Side-chain changes in a minibinder against a globin

Globin target, possibly one domain of the protein: MEREEAVMLLKCHAFSYDDLSHPKMENGFIGSLRPFRGQLIEENFHELMEILRVLAPELARPSLDREVMACLWGITHMARAWAVEPEGMLRSNNLISDEQVALMEQWLNLLSYAIMVLIEGGGEQEAFWEYHQYVQEEKG

Starting design, a 65-residue minibinder: LTEKEKQVIEFAKENLEEYAEQGVTEKDGIEYAKYMLWQLRKPMGVKNYDEVLNELIEIVEELFG

Predicted starting complex, target first:
């Protein structure tokens, strides 16, 4: 995946791309929570982690792309506010199960930890270590 | 309204219909409309923010009323 594609997909997942007809505007990470149709789309989480891996070298630089950072912040902030917080719309309207809330919180913790490590200059091995453990456990 | 603004309204209307079917409250429908419009404001070049928002609120009132 090239950087240009990663940034386009990141914008789709953050619901901030300029083409509403792109499938990942409605079915991306944020779009699939609004409205929530009863399933967390795990492929969206894995794609976000791959996007983050592609962007990792630039996240370690002292000068950061404002638009990239806004997308990453927006994804983590909005998904937590919407689907994880007790007052969030998905929980207050009984649209999401407790098991799904726990899974979403786990995904957001893995994503935000990786982002934090990368922007602090901690490197990809540390940033993605817990994610790789998550992938091993998921497989069984 | 611009063509992009009309696309935003139509996209939101389809999602609001789904929210109404799910039994989401009118208050939360309005909150969705505000957040969605804010997120799309820059990428879709929304020039008439207040007019678009009023259209969305009217849709919410019609669907949830």
């Amino acid at each position: 995946m090239e950087r240009e594609e990663a940034v386009m997909l990141l914008k789709c997942h953050a619901f901030s791309y300029d083409d509403l007809s792109h499938p990942k505007m409605e079915n991306g990470f944020i779009g699939s929570l609004r409205p929530f149709r009863g399933q967390l789309i795990e492929e969206n989480f894995h794609e976000l982690m791959e996007i983050l891996r592609v962007l990792a070298p630039e996240l370690a630089r002292p000068s950061l792309d404002r638009e990239v950072m806004a997308c990453l912040w927006g994804i983590t902030h909005m998904a937590r506010a919407w689907a994880v917080e007790p007052e969030g719309m998905l929980r207050s309207n009984n649209l999401i199960s407790d098991e799904q809330v726990a899974l979403m919180e786990q995904w957001l913790n893995l994503l935000s930890y990786a982002i934090m490590v990368l922007i602090e200059g901690g490197g990809e091995q540390e940033a993605f270590w817990e994610y790789h453990q998550y992938v091993q456990e998921e497989k069984g | 309204l611009t063509e992009k603004e009309k696309q935003v309204i139509e996209f939101a209307k389809e999602n609001l219909e789904e929210y109404a079917e799910q039994g989401v409250t009118e208050k939360d429908g309005i909150e969705y409309a505000k957040y969605m419009l804010w997120q799309l404001r820059k990428p879709m070049g929304v020039k008439n923010y207040d007019e678009v928002l009023n259209e969305l609120i009217e849709i919410v009132e019609e669907l949830f009323g």

The binder meets the globin with two helices and the loop between them. At one end of the site, binder F11, M36 and L40 gather around a hydrophobic patch formed by target F15 and L20. Target R34 and P35 lie in the middle, with M78 and W82 alongside, while the binder's loop and the start of its second helix reach target M89 and N93. All structures and binding outcomes described here are computed, not measured.

The first variant, F11Y/Q22V, is predicted to bind about as well as the starting design, which remains the running best. On the binder's first helix, tyrosine keeps the ring against target F15 and L20 but loses target E26. Valine still touches target L95, though it cannot make glutamine's hydrogen bond to the backbone of target F36.

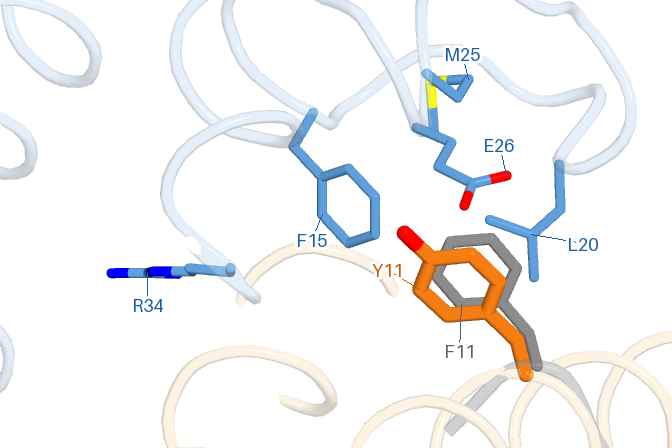
Binder change F11Y, with the old side chain in gray, the new one in orange, and target F15, L20, M25, E26 and R34 in blue. Dashes in these pictures mark polar contacts in a single prediction; the text counts only contacts that most of the models share.

F11I/Y35F also leaves predicted affinity about where it was. Isoleucine gives up most of the contacts of binder F11 and only grazes target L20. On the second helix, phenylalanine keeps target M78 and W82 and adds target F15 and I30. A loss at one position may offset a gain at the other, but the pair does not separate them.

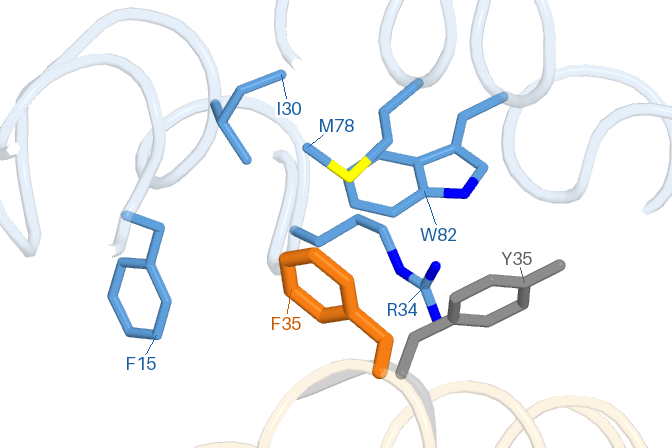
Y35F beside target F15, I30, M78 and W82.

The calculation is indifferent to V8I/P43Q. Binder position 8 only brushes target L20 with either side chain. Glutamine at 43 keeps proline's contacts with target S16 and D18, reaches target Y17 and hydrogen-bonds to target E67, while binder Q39 loses its hydrogen bond to target R34.

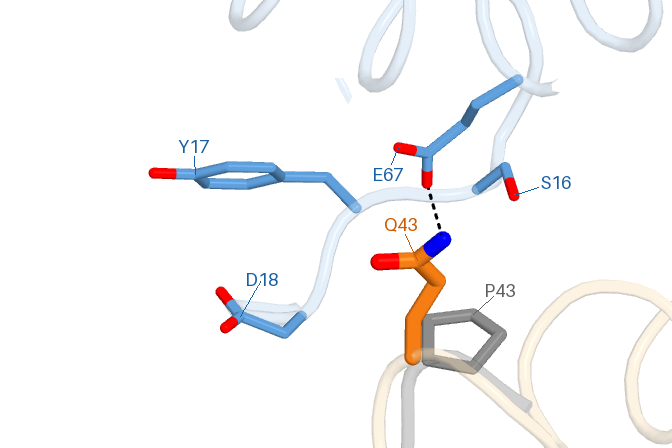
P43Q with target S16, Y17, D18 and E67.

Y32M is a better predicted binder and becomes the running best. Both side chains rest against target R34 from the second helix, and binder M36 now touches that arginine too. A flexible methionine may fit along the arginine's hydrocarbon stem more easily than a rigid ring does, although the contacts change little.

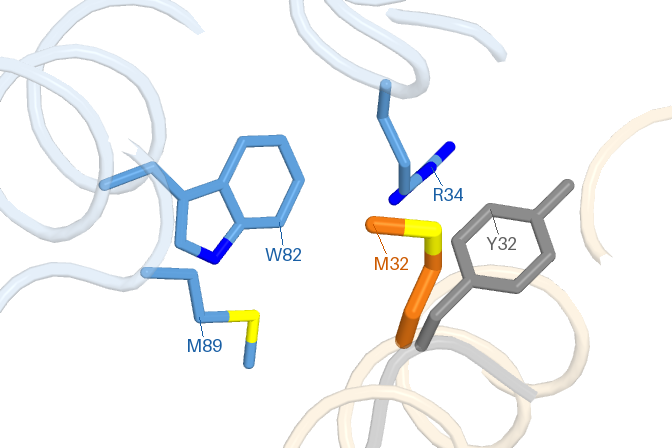
Y32M near target R34, W82 and M89.

Adding V24L to the Y32M design makes no clear difference to predicted affinity, and it is not kept. The longer loop residue reaches target M89 as well as N93. Contacts shift both ways elsewhere: binder Y35 gains target F15 and I30, for example, while binder Q22 leaves target L95.

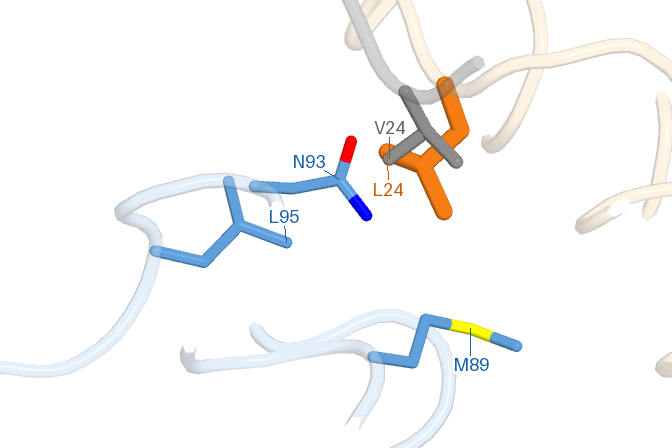
V24L with target M89, N93 and L95.

Y19A is neither favored nor disfavored by the calculation. The first-helix tyrosine lies against target P35, which alanine hardly reaches. That so large a ring can go without cost suggests that it contributes little overall.

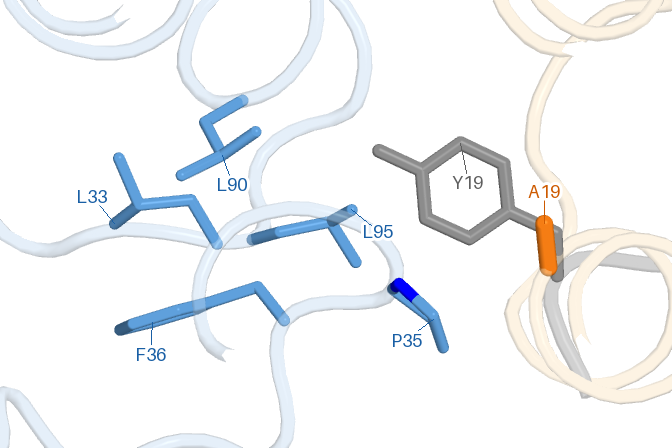
Y19A among target L33, P35, F36, L90 and L95.

With Q7L/M36Q, predicted binding again matches the running best. Binder position 7 stays at the fringe of target L20, so leucine has little to bury itself against. Glutamine at 36, similar in length to methionine, preserves the contacts with target F15 and R34 despite being polar.

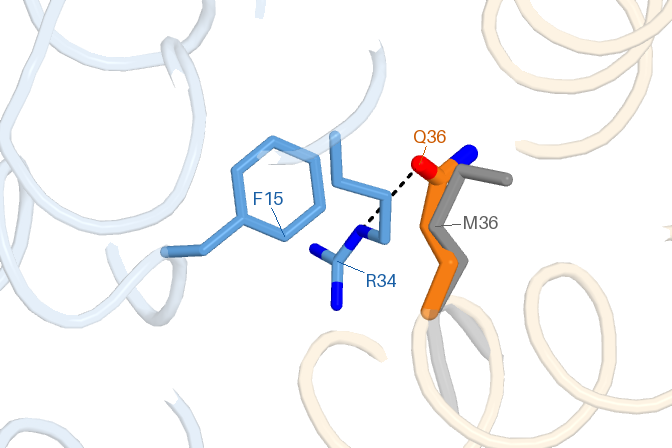
M36Q next to target F15 and R34.

Y35L gives a comparable predicted binder, so the Y32M design stays the running best. Leucine holds on to target W82 but loses target M78, which binder Q39 picks up. An aromatic ring seems unnecessary at binder position 35.

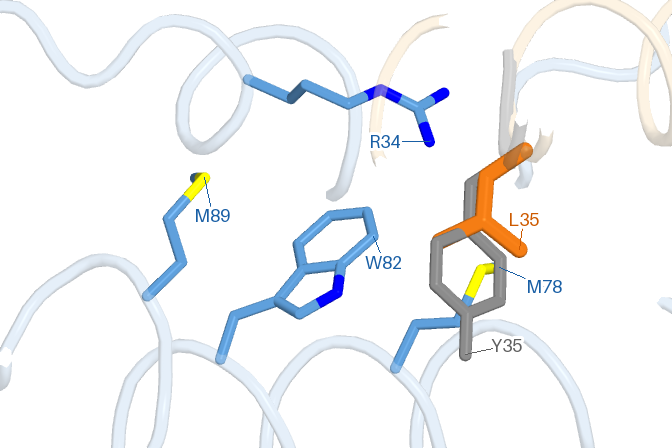
Y35L facing target R34, M78, W82 and M89.

Predicted affinity is higher for E18V/Y35S, and both changes join Y32M in the running best. Valine keeps the contact with target P35 but gives up glutamate's salt bridge to target R37. Serine trades tyrosine's packing against target M78 and W82 for a hydrogen bond to target R34. A small hydroxyl side chain may suit the space beside this arginine, though either change could be responsible.

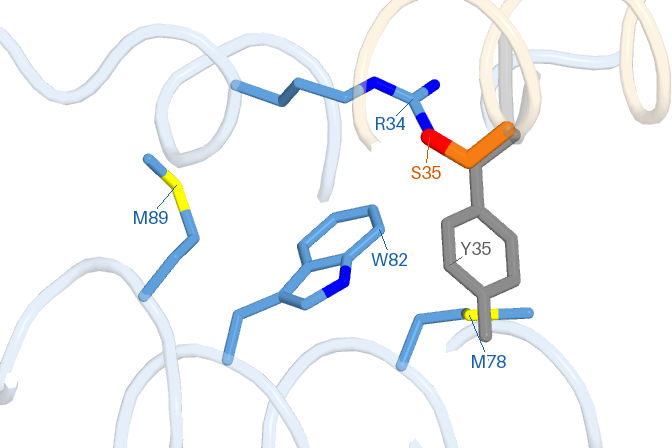
Y35S facing target R34, M78, W82 and M89.

N15E leaves the prediction essentially unchanged and is not carried forward. Like asparagine, the first-helix glutamate touches target P35. It forms a salt bridge with target R37 but also sits near the negative charge of target E26, so attraction and repulsion may cancel.

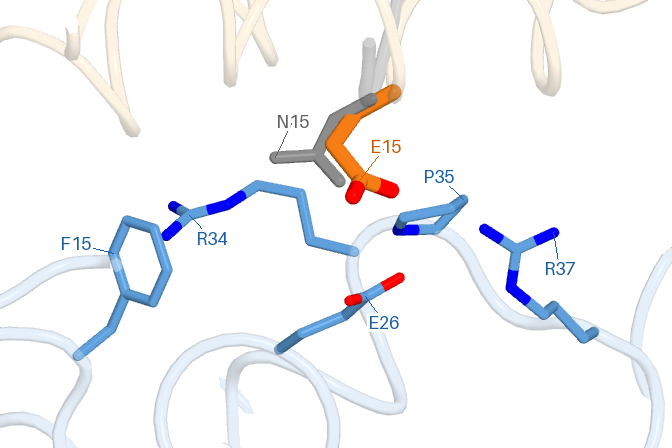
N15E with target E26, R34, P35 and R37.

V18S/Q39M is disfavored by the calculation. Serine still touches target P35, as valine does. On the second helix, methionine lies against target F15, R34 and W82 but cannot replace glutamine's hydrogen bonds to target R34 and the backbone of target A14. Losing those bonds is a plausible cause, although V18S may share the blame.

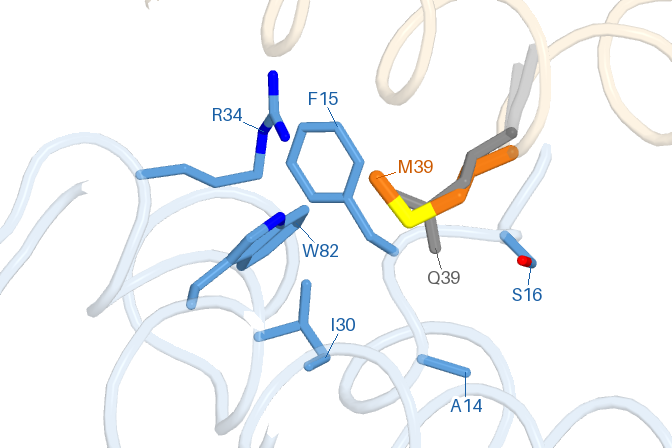
Q39M among target A14, F15, R34 and W82.

L40W makes a poorer predicted binder. Tryptophan covers target F15 and L20, as leucine does, and adds a hydrogen bond to the backbone of target F15. However, binder M36 loses target F15, binder M32 loses target R34, and the backbone of binder T25 no longer bonds to target N93. The bulky ring probably disturbs how the second helix sits.

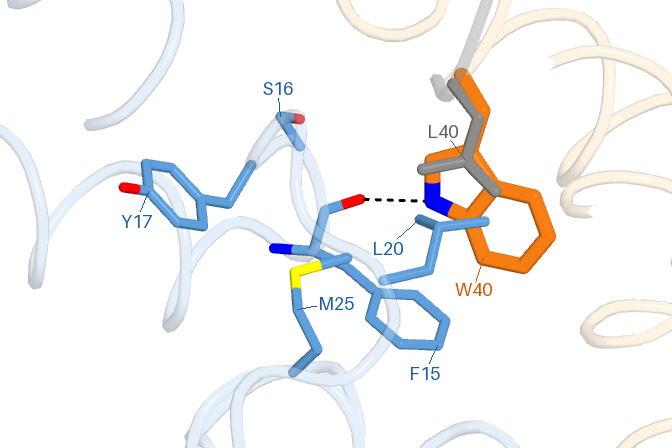
L40W beside target F15, S16, Y17, L20 and M25.

For D28P/Q39M, predicted affinity is far lower. Binder D28 touches target M89 and hydrogen-bonds to target N93, whereas proline scarcely reaches either, and binder Y19 and V24 also lose target M89. Methionine at 39 again replaces hydrogen bonds with nonpolar contact. Removing polar anchors at two places on the second helix may explain the size of the drop, and proline may also constrain the backbone.

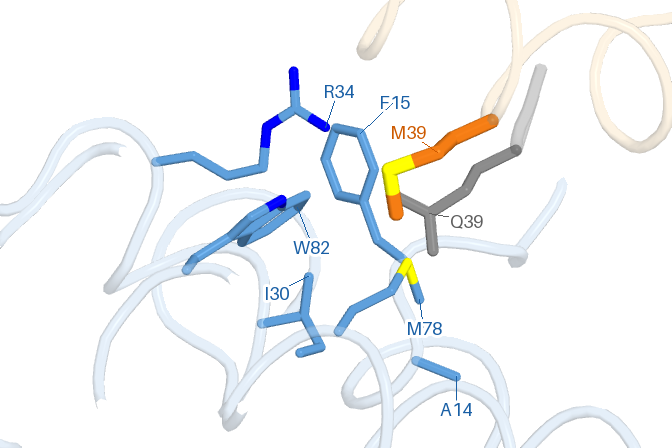
Q39M with target A14, F15, R34, M78 and W82.

The calculation favors N15R/Y19S, which is carried forward with E18V, Y32M and Y35S as the running best. Where asparagine touches only target P35, arginine also lies along target F15 and G31 and hydrogen-bonds to the backbones of target G31 and R34. Serine at 19 gives up most of tyrosine's contact with target R34, P35 and M89. Since Y19A makes little difference, the long, hydrogen-donating arginine is the likelier source of the gain, but it is not tested alone.

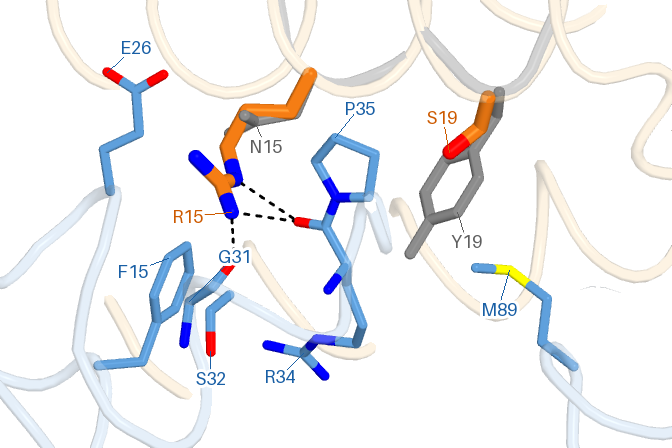
N15R and Y19S with target F15, G31, R34, P35 and M89.

T25L/M32W lowers predicted affinity. The loop's hydrogen bond to target N93 comes from the backbone of binder position 25 and survives the leucine. Tryptophan keeps target R34 and M89 but exchanges target W82 for P35; binder S35 also loses target W82, and binder D28 loses its bond to target S92. Together with Y32M, this suggests that large rings fit poorly at 32, though T25L may contribute.

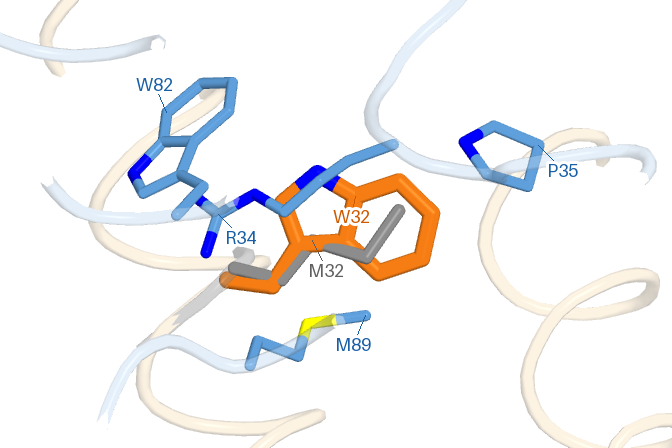
M32W near target R34, P35, W82 and M89.

Q22F/M44A is a poorer predicted binder than the running best. Phenylalanine touches target R37 in place of glutamine's contact with target L95 and hydrogen bond to the backbone of target F36. At the far end of the second helix, alanine is too short to keep methionine's hold on target D18 and L20. Either edge of the interface could account for the loss.

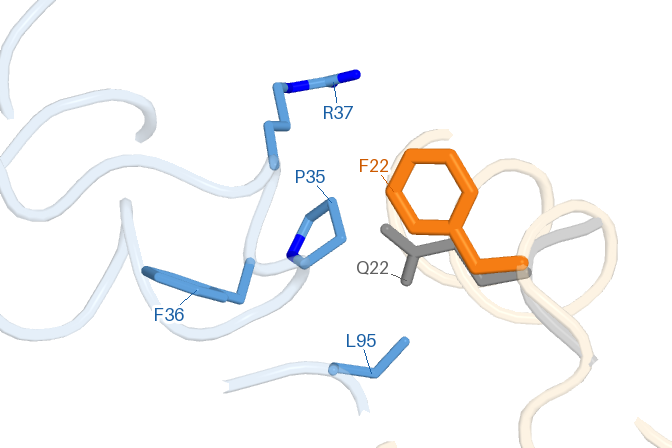
Q22F beside target P35, F36, R37 and L95.

Q22N/S35F is likewise disfavored by the calculation. Asparagine, one carbon shorter than glutamine, loses the bond to target F36 and only skims target L95. Phenylalanine touches target M78 and W82 but lacks serine's hydroxyl for target R34. Because the earlier variant containing Q22V tolerates losing the bond to target F36, S35F may matter more, although the backgrounds differ.

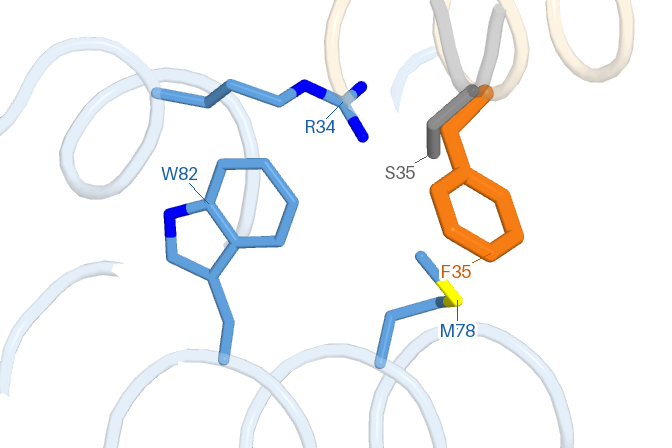
S35F with target R34, M78 and W82.

S19A/K27E has about the same predicted affinity as the running best and is not kept. Serine and alanine at 19 both make only glancing contact with target P35. Binder position 27 has no lasting contact with the target as lysine or glutamate, which may be why reversing its charge is tolerated.

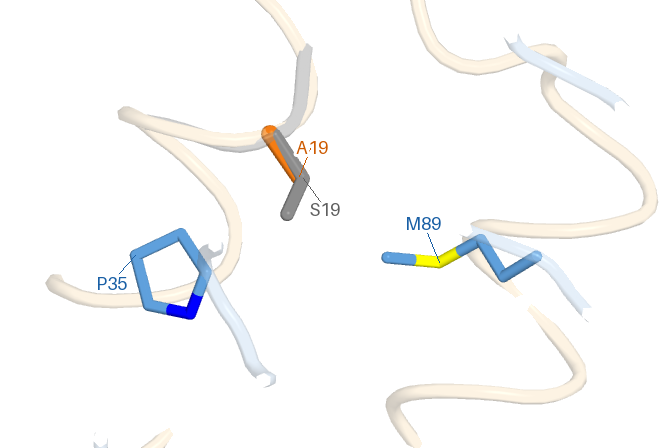
S19A near target P35 and M89.

The best design overall carries N15R/E18V/Y19S/Y32M/Y35S. It is a far better predicted binder than the start, and its interface is modelled with confidence.

Final sequence: LTEKEKQVIEFAKERLEVSAEQGVTEKDGIEMAKSMLWQLRKPMGVKNYDEVLNELIEIVEELFG

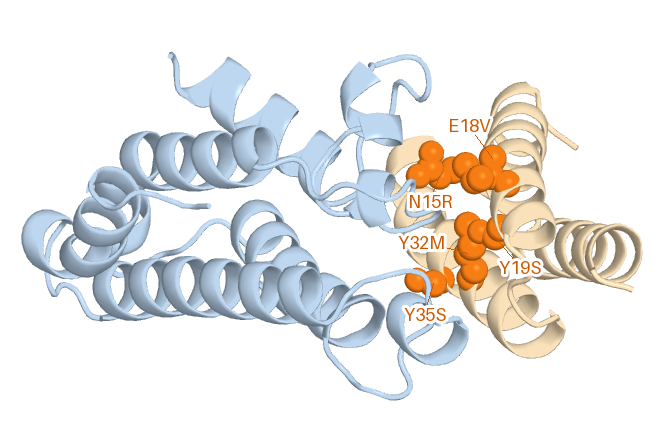
The whole final complex, with the target in pale blue, the binder in pale orange and the side chains that differ from the start as orange spheres.

Against this globin, the predictions favor a binder that surrounds target R34 with hydrogen-bonding and flexible side chains. In the best design, arginine at binder position 15 reaches the target backbone, methionine at 32 lies against target R34, W82 and M89, and serine at 35 and glutamine at 39 both bond to target R34. Of the gains, only the methionine's is shown by a single change. On one side, binder F11, M36, L40 and M44 cover the patch around target F15 and L20. On the other, binder D28 bonds to target S92 and N93, and binder Q22 to the backbone of target F36. Valine suffices at binder position 18, and a small residue at 19.

The predictions disfavor tryptophan at binder position 40 and, less certainly, large rings at 32 and 35. Paired changes also argue against proline at 28, methionine at 39 and cutting 44 back to alanine, and give mixed evidence on replacing the glutamine at 22. Extra contacts at the rim, or a salt bridge to target R37, bring no evident predicted benefit.